# Reading a Nanobody Interface on a Bacterial GIY-YIG Protein

The target is a GIY-YIG domain-containing protein from Bacteria.

Target sequence: MKIMHYVYVLKSLKDKELYVGRTENLKNRIVEHNKGKVPSTRDRRPLKFVYCEASNNVKDAAHREKYLKTAWGKRYLKNRLKNDA

Starting nanobody: EVQLVESGGGLVQPGGSLRLSCAASGVTSGNYLAGWFRQAPGKGREFVATHFQLGRSGRTNYADSVKGRFTISRDNAGNSVYLQMNSLRAEDTAVYYCLFLELTVEPPLEVYEYWGQGTQVTVSS

Modelled complex:
Amino acid sequence: MKIMHYVYVLKSLKDKELYVGRTENLKNRIVEHNKGKVPSTRDRRPLKFVYCEASNNVKDAAHREKYLKTAWGKRYLKNRLKNDA
Amino acid sequence: EVQLVESGGGLVQPGGSLRLSCAASGVTSGNYLAGWFRQAPGKGREFVATHFQLGRSGRTNYADSVKGRFTISRDNAGNSVYLQMNSLRAEDTAVYYCLFLELTVEPPLEVYEYWGQGTQVTVSS
């Protein structure tokens, strides 16, 4: 019934670095991360949530994901989360 | 189990205000994304406003179409999420849905997605 576009950020407790992803089904995507089916995070588990946001459409979500993956975007996230990390 | 109940919808004239409430029960996590989405007749569901909470840190986001007119908030206990809607326009007419996306505190990662039943907002002269 509903198609949601999420951009999410995880932090590896193993290497302390961020992962940025985009999905239309966050629950299923997180299951894939847990099962080690996402190559970029498979050897970086365990992971914790750091950030999540919703988006109106796939283009806005993709643009946001791309920005957050850049060094500038990751620096922005680390600065916003330093008081909790 | 989390249950969401929306209220505060209704009929209002252009330029008016409404305050929507989403009462959440059964919430056990301080880590979540909560927010409001809307769906007008014949249209897809549209993001309106969200609040992301992680520990003590919170972040709000608004769709461009409502920025400056709508304000999302929550009570201190985190049991309710509100949407203050000011300067309402005819194009704001829609069913408004509350979303609550509960995130686990410790690994393994889990996501629990909950939606309210919707509340009708009609802006008409």

Every structure and every binding effect described here was computed, not measured.

## Leucine 103 to isoleucine, with threonine 104 to isoleucine

Changing leucine 103 and threonine 104 of the nanobody, both to isoleucine, gives a variant that scores below the starting design. Residues are counted straight along each chain, which puts this pair in CDR3, the longest of the binder's three variable loops. In the starting design, Leu103 packs against the target's Phe49, on a strand, while Thr104 has no lasting contact. The variant has no confidently predicted pose, so its new contacts can't be read, and the old ones don't explain the drop. The starting design remains the best so far.

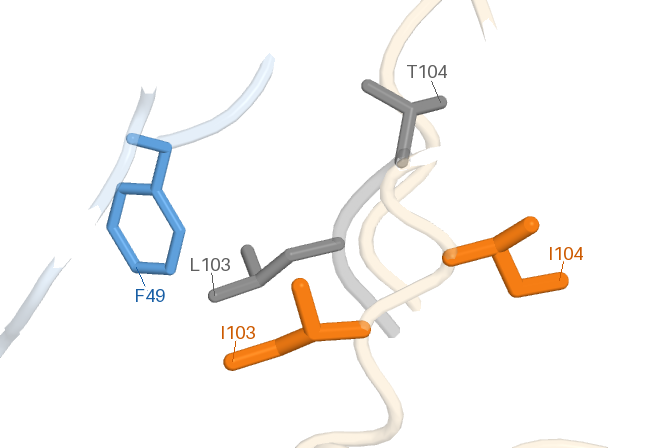
Leucine 103 to isoleucine and threonine 104 to isoleucine near target Phe49, with the old side chains in gray, the new ones in orange and the target's residues in blue. Only one of the repeated predictions is pictured each time, with dashes for its possible hydrogen bonds; a bond that most other predictions lack is treated as absent in the text.

## Arginine 59 to valine, with leucine 109 to threonine

The next variant pairs arginine 59 to valine, in CDR2, with leucine 109 to threonine, in CDR3. It is predicted to bind far more weakly than the best design so far. Arg59 packs on the target's Tyr51 and Tyr76 and hydrogen-bonds to Tyr76, though it also lies near Arg80, another positive charge. Leu109 sits in a greasy patch of Leu10, Ile30, Leu47, Lys48 and Phe49, and its backbone hydrogen-bonds to Asn34. Threonine is smaller and more polar than leucine, which probably suits that patch poorly. Still, the model settles on no clear pose, and the two mutations can't be judged apart. Neither is kept.

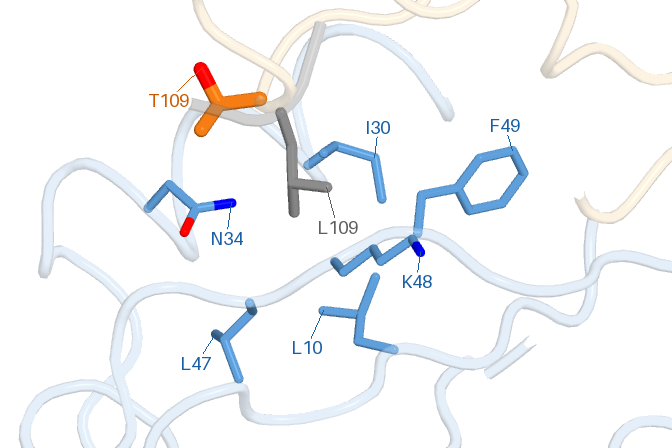
Leucine 109 to threonine, with target residues Leu10, Ile30, Asn34, Leu47, Lys48 and Phe49.

## Phenylalanine 52 to tyrosine, with proline 108 to threonine

Here phenylalanine 52 becomes tyrosine in CDR2 and proline 108 becomes threonine in CDR3. Computed binding goes down by a large margin. Phe52 packs on a strand of the target, at Val50, Tyr51 and Cys52, whereas Pro108 only grazes Asn34. Tyrosine keeps the aromatic ring but adds a polar hydroxyl, which may be unwelcome against this mostly nonpolar stretch. That is an inference, since the variant's pose is uncertain and Pro108 changes too. The best design so far stays in place.

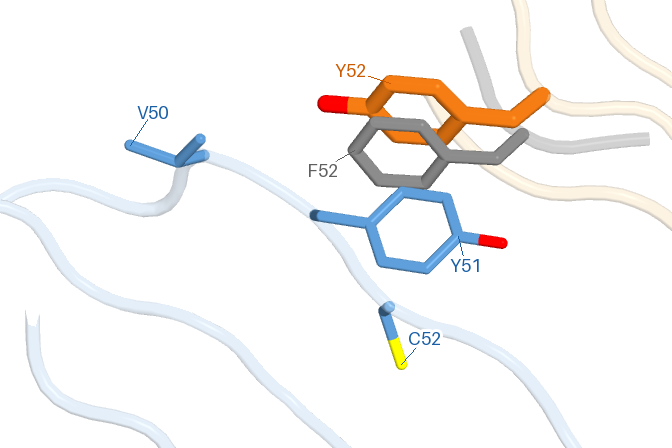
Phenylalanine 52 to tyrosine, laid onto the earlier design's pose, with target residues Val50, Tyr51 and Cys52.

## Arginine 59 to lysine, with leucine 103 to serine

Two positions seen before now take new side chains: arginine 59 to lysine and leucine 103 to serine. The predicted effect is strongly negative. Lysine keeps the positive charge beside the target's Arg80, while serine offers little nonpolar surface to Phe49, where Leu103 packed. The small, polar serine is a likely liability, but without a dependable pose the model can't show which mutation does the harm. Both are dropped.

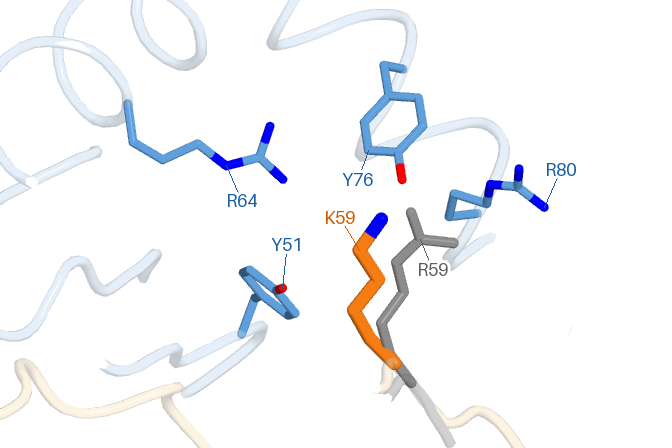
Arginine 59 to lysine, laid onto the earlier design's pose, with target residues Tyr51, Arg64, Tyr76 and Arg80.

## Leucine 103 to isoleucine, with threonine 104 to glutamine

Isoleucine returns at position 103, this time with threonine 104 to glutamine. This variant scores above the starting design and becomes the best design so far. Ile103 packs on the target's Phe49 just as Leu103 did, and Gln104, like Thr104, makes no steady contact. Nearby, Phe52 now reaches Phe49 and Pro107 reaches Leu47, while Leu33 loses Glu53 and Val111 loses Phe49.

The comparison with the first variant is instructive, because only residue 104 differs between them. With Ile103 in place, glutamine at 104 is predicted to be better than isoleucine. Perhaps a polar side chain suits a position that finds no partner on the target.

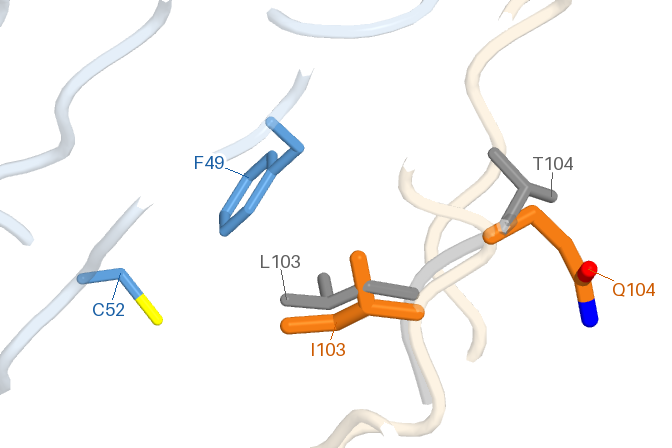
Leucine 103 to isoleucine and threonine 104 to glutamine, with target residues Phe49 and Cys52.

## Valine 105 to alanine, with proline 108 to methionine

With valine 105 to alanine and proline 108 to methionine, both in CDR3, the modelled interaction gets weaker. Val105 packs on the target's Phe49 and pairs with it, backbone to backbone, through a hydrogen bond. Ala105 keeps no steady contact, perhaps because its side chain is smaller. Met108 brushes Asn34 no more firmly than Pro108 did. Elsewhere, Val111 gains Phe49, but Phe47 loses Asn56, and Glu106 loses both its packing and its salt bridge with Lys48. The lost contacts at 105 fit the lower score, though the pair was tested only together. The best design so far is unchanged.

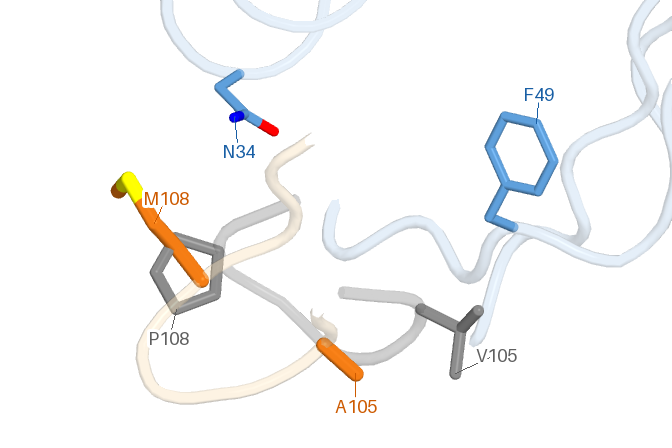
Valine 105 to alanine and proline 108 to methionine, with target residues Asn34 and Phe49.

## Leucine 109 to proline, with glutamate 110 to arginine

Leucine 109 to proline and glutamate 110 to arginine come next, side by side in CDR3. The variant is predicted to bind more tightly than the best design so far, and it takes over that place. Pro109 still packs on the target's Ile30 and Leu47 and adds Asn34, at the cost of Lys48 and Phe49. Its backbone hydrogen bond to Asn34 survives. Arg110 stays at the edge of Ile30, as Glu110 did. Elsewhere, Val111 loses Ile30, and Arg45 comes near Lys2, a like charge. These contacts don't account for the gain, and nothing separates the two mutations. What can be said is that proline, also nonpolar, keeps much of leucine's footing.

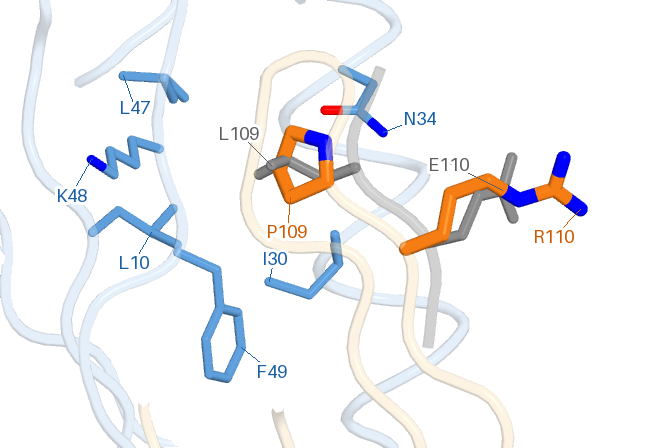
Leucine 109 to proline and glutamate 110 to arginine, with target residues Leu10, Ile30, Asn34, Leu47, Lys48 and Phe49.

## Phenylalanine 52 to methionine, with valine 105 to glutamine

Phenylalanine 52 to methionine, paired with valine 105 to glutamine, scores far below the best design so far. Phe52 had been packing on the target's Phe49, Val50, Tyr51 and Cys52, and Met52 keeps only the last two. Gln105 still packs on Phe49, but its side chain now bonds to that residue's backbone in place of the backbone-to-backbone bond. Glu113 gains a hydrogen bond to Tyr6, while the salt bridge from Glu106 to Lys48 and the packing of Pro107 on Leu13 disappear. Losing the aromatic ring at 52 may matter, but the shared result can't prove it. Neither mutation is carried forward.

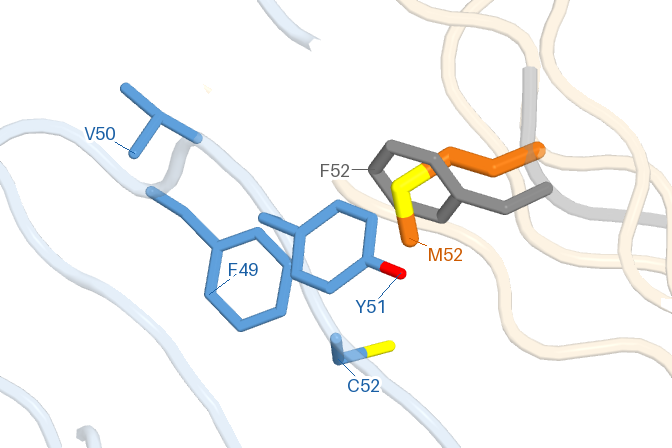
Phenylalanine 52 to methionine, with target residues Phe49, Val50, Tyr51 and Cys52.

## Proline 107 to histidine, with glutamate 113 to lysine

This variant carries proline 107 to histidine and glutamate 113 to lysine, both in CDR3, and its computed binding falls a long way. Pro107 packs on a nonpolar cluster of the target: Leu13, Pro46 and Leu47. Glu113 lies at the margin, with only a light touch on Tyr6. Histidine is more polar than proline, a plausible mismatch for that cluster. The lysine reverses a charge, however, and with no trustworthy pose its share remains unknown. The best design so far keeps Pro107 and Glu113.

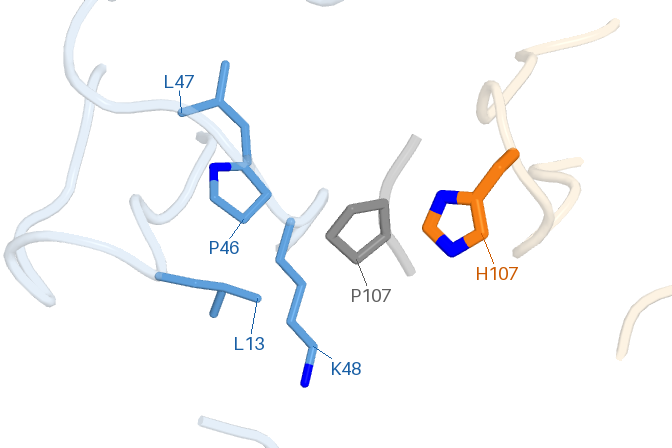
Proline 107 to histidine, laid onto the earlier design's pose, with target residues Leu13, Pro46, Leu47 and Lys48.

## Valine 105 to glutamate, with proline 109 to glutamine

Valine 105 to glutamate and proline 109 to glutamine swap two nonpolar side chains for polar ones. The modelled interaction becomes much weaker. Val105 rests on the target's Phe49, and Pro109 on Ile30, Asn34 and Leu47. A negative charge against Phe49 is probably costly, and glutamine is a more polar neighbor for Ile30 and Leu47. The pose is too uncertain to divide the blame, and both mutations are left behind.

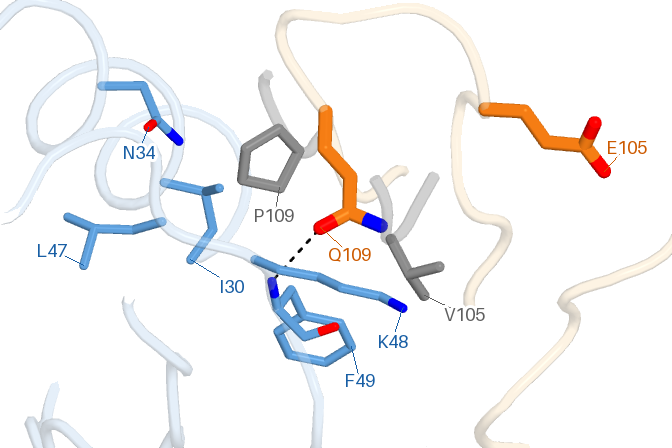
Valine 105 to glutamate and proline 109 to glutamine, with target residues Ile30, Asn34, Leu47, Lys48 and Phe49.

## Phenylalanine 52 to tryptophan, with proline 108 to isoleucine

What does a larger aromatic do at position 52? Phenylalanine 52 to tryptophan, together with proline 108 to isoleucine, is predicted to bind far more weakly than the best design so far. Phe52 spans the target's Phe49 to Cys52, and Pro108 now packs on Asn34. Tryptophan is aromatic and mostly nonpolar, so its greater size may be the problem, if position 52 is the cause at all. Ile108 could also contribute, and no reliable pose settles the question. Phe52 and Pro108 remain.

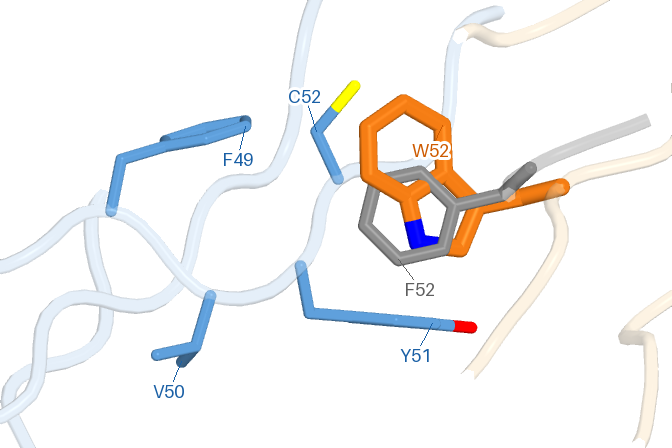
Phenylalanine 52 to tryptophan, with target residues Phe49, Val50, Tyr51 and Cys52.

## Phenylalanine 52 to proline, with proline 107 to glycine

Phenylalanine 52 to proline and proline 107 to glycine yield another score far below the best design so far. In this case the nanobody is modelled in a different pose. Pro52 packs on the target's Lys35 instead of the Phe49 to Cys52 strand, and Gly107 has no steady contact where Pro107 had Leu13, Pro46 and Leu47. Both mutations remove nonpolar bulk, which may be why the original placement is lost, though either one might be enough. The best design so far stands.

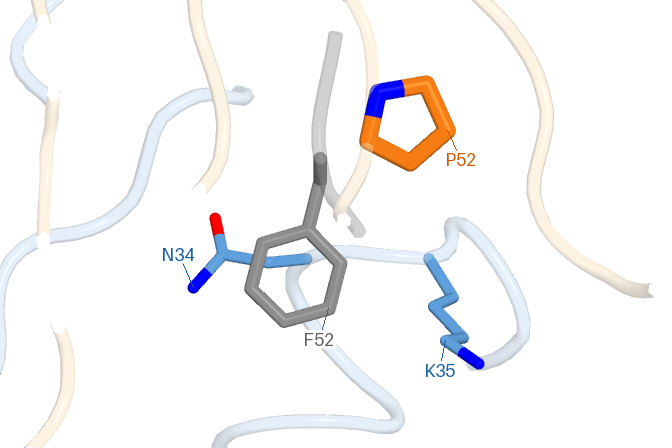
Phenylalanine 52 to proline, with the old binder laid onto the new pose and target residues Asn34 and Lys35.

## Valine 105 to lysine, with proline 108 to glutamine

For valine 105 to lysine with proline 108 to glutamine, the predicted effect is again strongly negative. Lysine puts a positive charge where Val105 packed on the target's Phe49, with Lys48 next to it in the sequence. Charge in place of a nonpolar side chain is a reasonable suspect. Gln108 replaces a proline that packs on Asn34, and its part can't be isolated, since the pose is unclear. Neither mutation is adopted.

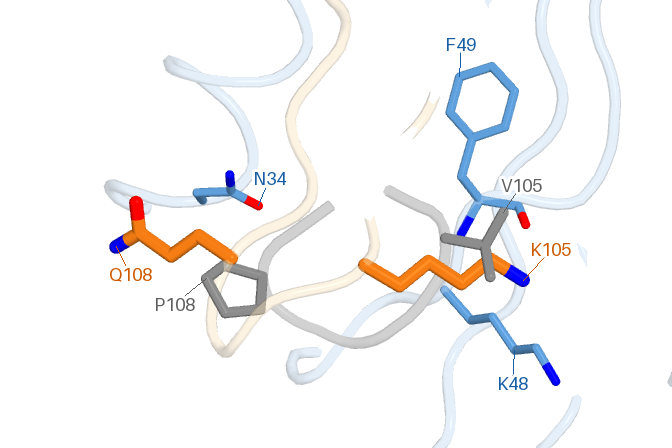
Valine 105 to lysine and proline 108 to glutamine, laid onto the earlier design's pose, with target residues Asn34, Lys48 and Phe49.

## Arginine 59 to leucine, with glutamate 102 to aspartate

Arginine 59 to leucine, in CDR2, joins glutamate 102 to aspartate, in CDR3. Computed binding goes up, and this variant becomes the best design so far. Leu59 packs on the target's Tyr51, Tyr76 and Arg80. It gives up Arg59's hydrogen bond to Tyr76, but also removes a positive charge from beside Arg80, which may be a net benefit. Residue 102 has no steady contact before or after.

The rest of CDR2 also gains: Leu54 and Ser57 pack on Leu81, and Arg56 forms a backbone hydrogen bond to Asp84. Pro109 loses Leu47. Valine at 59 also removed the charge, yet that variant did far worse; valine is smaller than leucine, and Leu109 had changed as well.

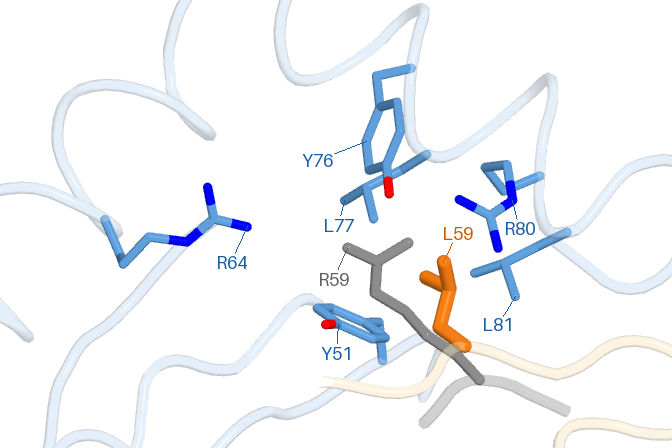
Arginine 59 to leucine, with target residues Tyr51, Arg64, Tyr76, Leu77, Arg80 and Leu81.

## Leucine 59 to arginine, with proline 108 to aspartate

Position 59 goes back from leucine to arginine, now with proline 108 to aspartate. The variant scores far below the best design so far. Arginine restores the like charge near the target's Arg80, while aspartate brings a negative charge to the spot where Pro108 packs on Asn34. Earlier best designs carried Arg59, so Asp108 may well account for part of this large drop. No confident pose is available to test that idea, and Leu59 and Pro108 are retained.

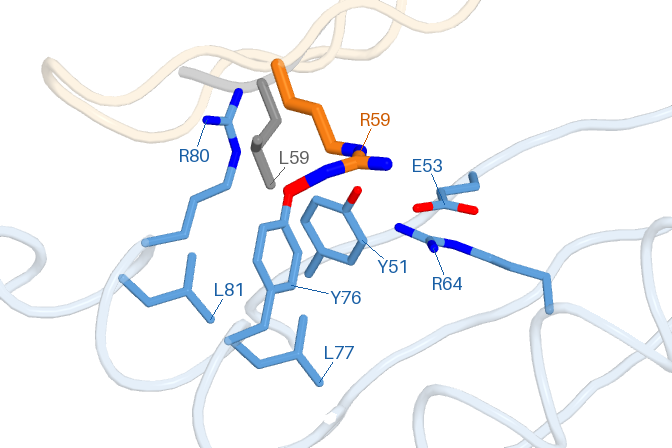
Leucine 59 to arginine, with target residues Tyr51, Glu53, Arg64, Tyr76, Leu77, Arg80 and Leu81.

## Threonine 50 to tryptophan, with glutamate 106 to aspartate

Threonine 50 to tryptophan, in CDR2, and glutamate 106 to aspartate, in CDR3, leave the score about level with the best design so far. Thr50 has no steady contact, whereas Trp50 packs on the target's Tyr51 and Glu53 and its side chain hydrogen-bonds to the backbone of Ala54. Asp106 keeps the salt bridge with Lys48 but, being shorter, loses the packing. Leu33 gains Glu53 and Arg45 gains a backbone hydrogen bond to Asn56. Against that, Phe47 loses Asn56, Phe52 loses Phe49, and Asn61 loses its hydrogen bond to Tyr51. These exchanges may roughly cancel. The mutations are not carried forward.

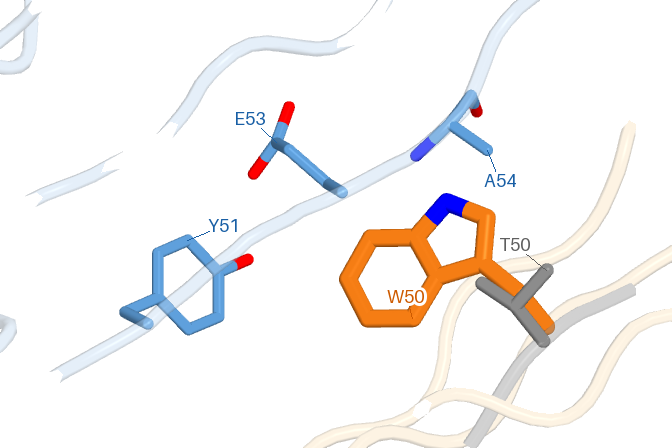
Threonine 50 to tryptophan, with target residues Tyr51, Glu53 and Ala54.

## The overall best design

The best design overall is the one that gained Leu59 and Asp102, on top of Ile103, Gln104, Pro109 and Arg110. It scores far above the starting design, and its interface is predicted with confidence.

Final nanobody: EVQLVESGGGLVQPGGSLRLSCAASGVTSGNYLAGWFRQAPGKGREFVATHFQLGRSGLTNYADSVKGRFTISRDNAGNSVYLQMNSLRAEDTAVYYCLFLDIQVEPPPRVYEYWGQGTQVTVSS

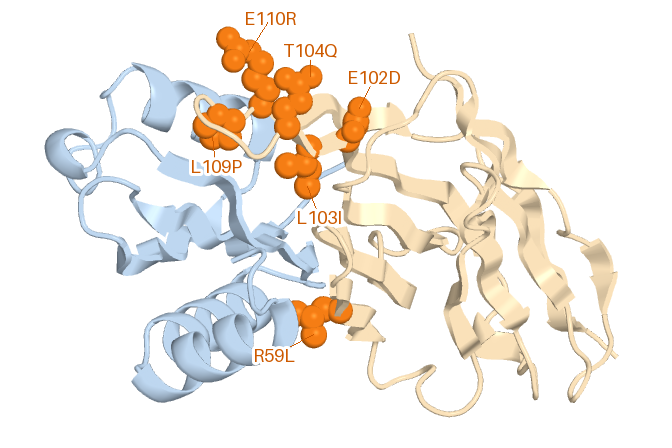
The whole final complex, with the target in pale blue, the binder in pale orange and the side chains that differ from the start shown as orange spheres.

## What this target wants from a binder

The predictions favor a largely nonpolar binder surface laid along the target's strand from Leu47 to Cys52, with support from the helices on either side.

Position 52 looks best as phenylalanine. Tyrosine, methionine, tryptophan and proline all came with large drops, though always beside a second mutation. Position 105 favors valine, which packs on Phe49; alanine, glutamine, glutamate and lysine all scored lower, again in pairs. At 103, leucine and isoleucine both pack on Phe49, and serine is a doubtful choice.

Proline is favored at 107, against Leu13, Pro46 and Leu47, and at 108, beside Asn34. No replacement tried at either position helped. Position 109 accepts leucine or proline, while the variants with threonine or glutamine there did far worse. At 59, leucine is the preferred choice, since it packs on Tyr51 and Tyr76 without adding a positive charge near Arg80.

Polar and charged groups still have a place at the edges. An acidic residue at 106 can pair with Lys48, and Ser57 hydrogen-bonds to Asp84. At 104, which touches nothing steadily, glutamine is favored over isoleucine when Ile103 is present.

The main things to avoid are charge or added polarity against Phe49 and its nonpolar neighbors, and loss of the aromatic ring at 52. New contacts alone are no guarantee either: Trp50 gained several without raising the score.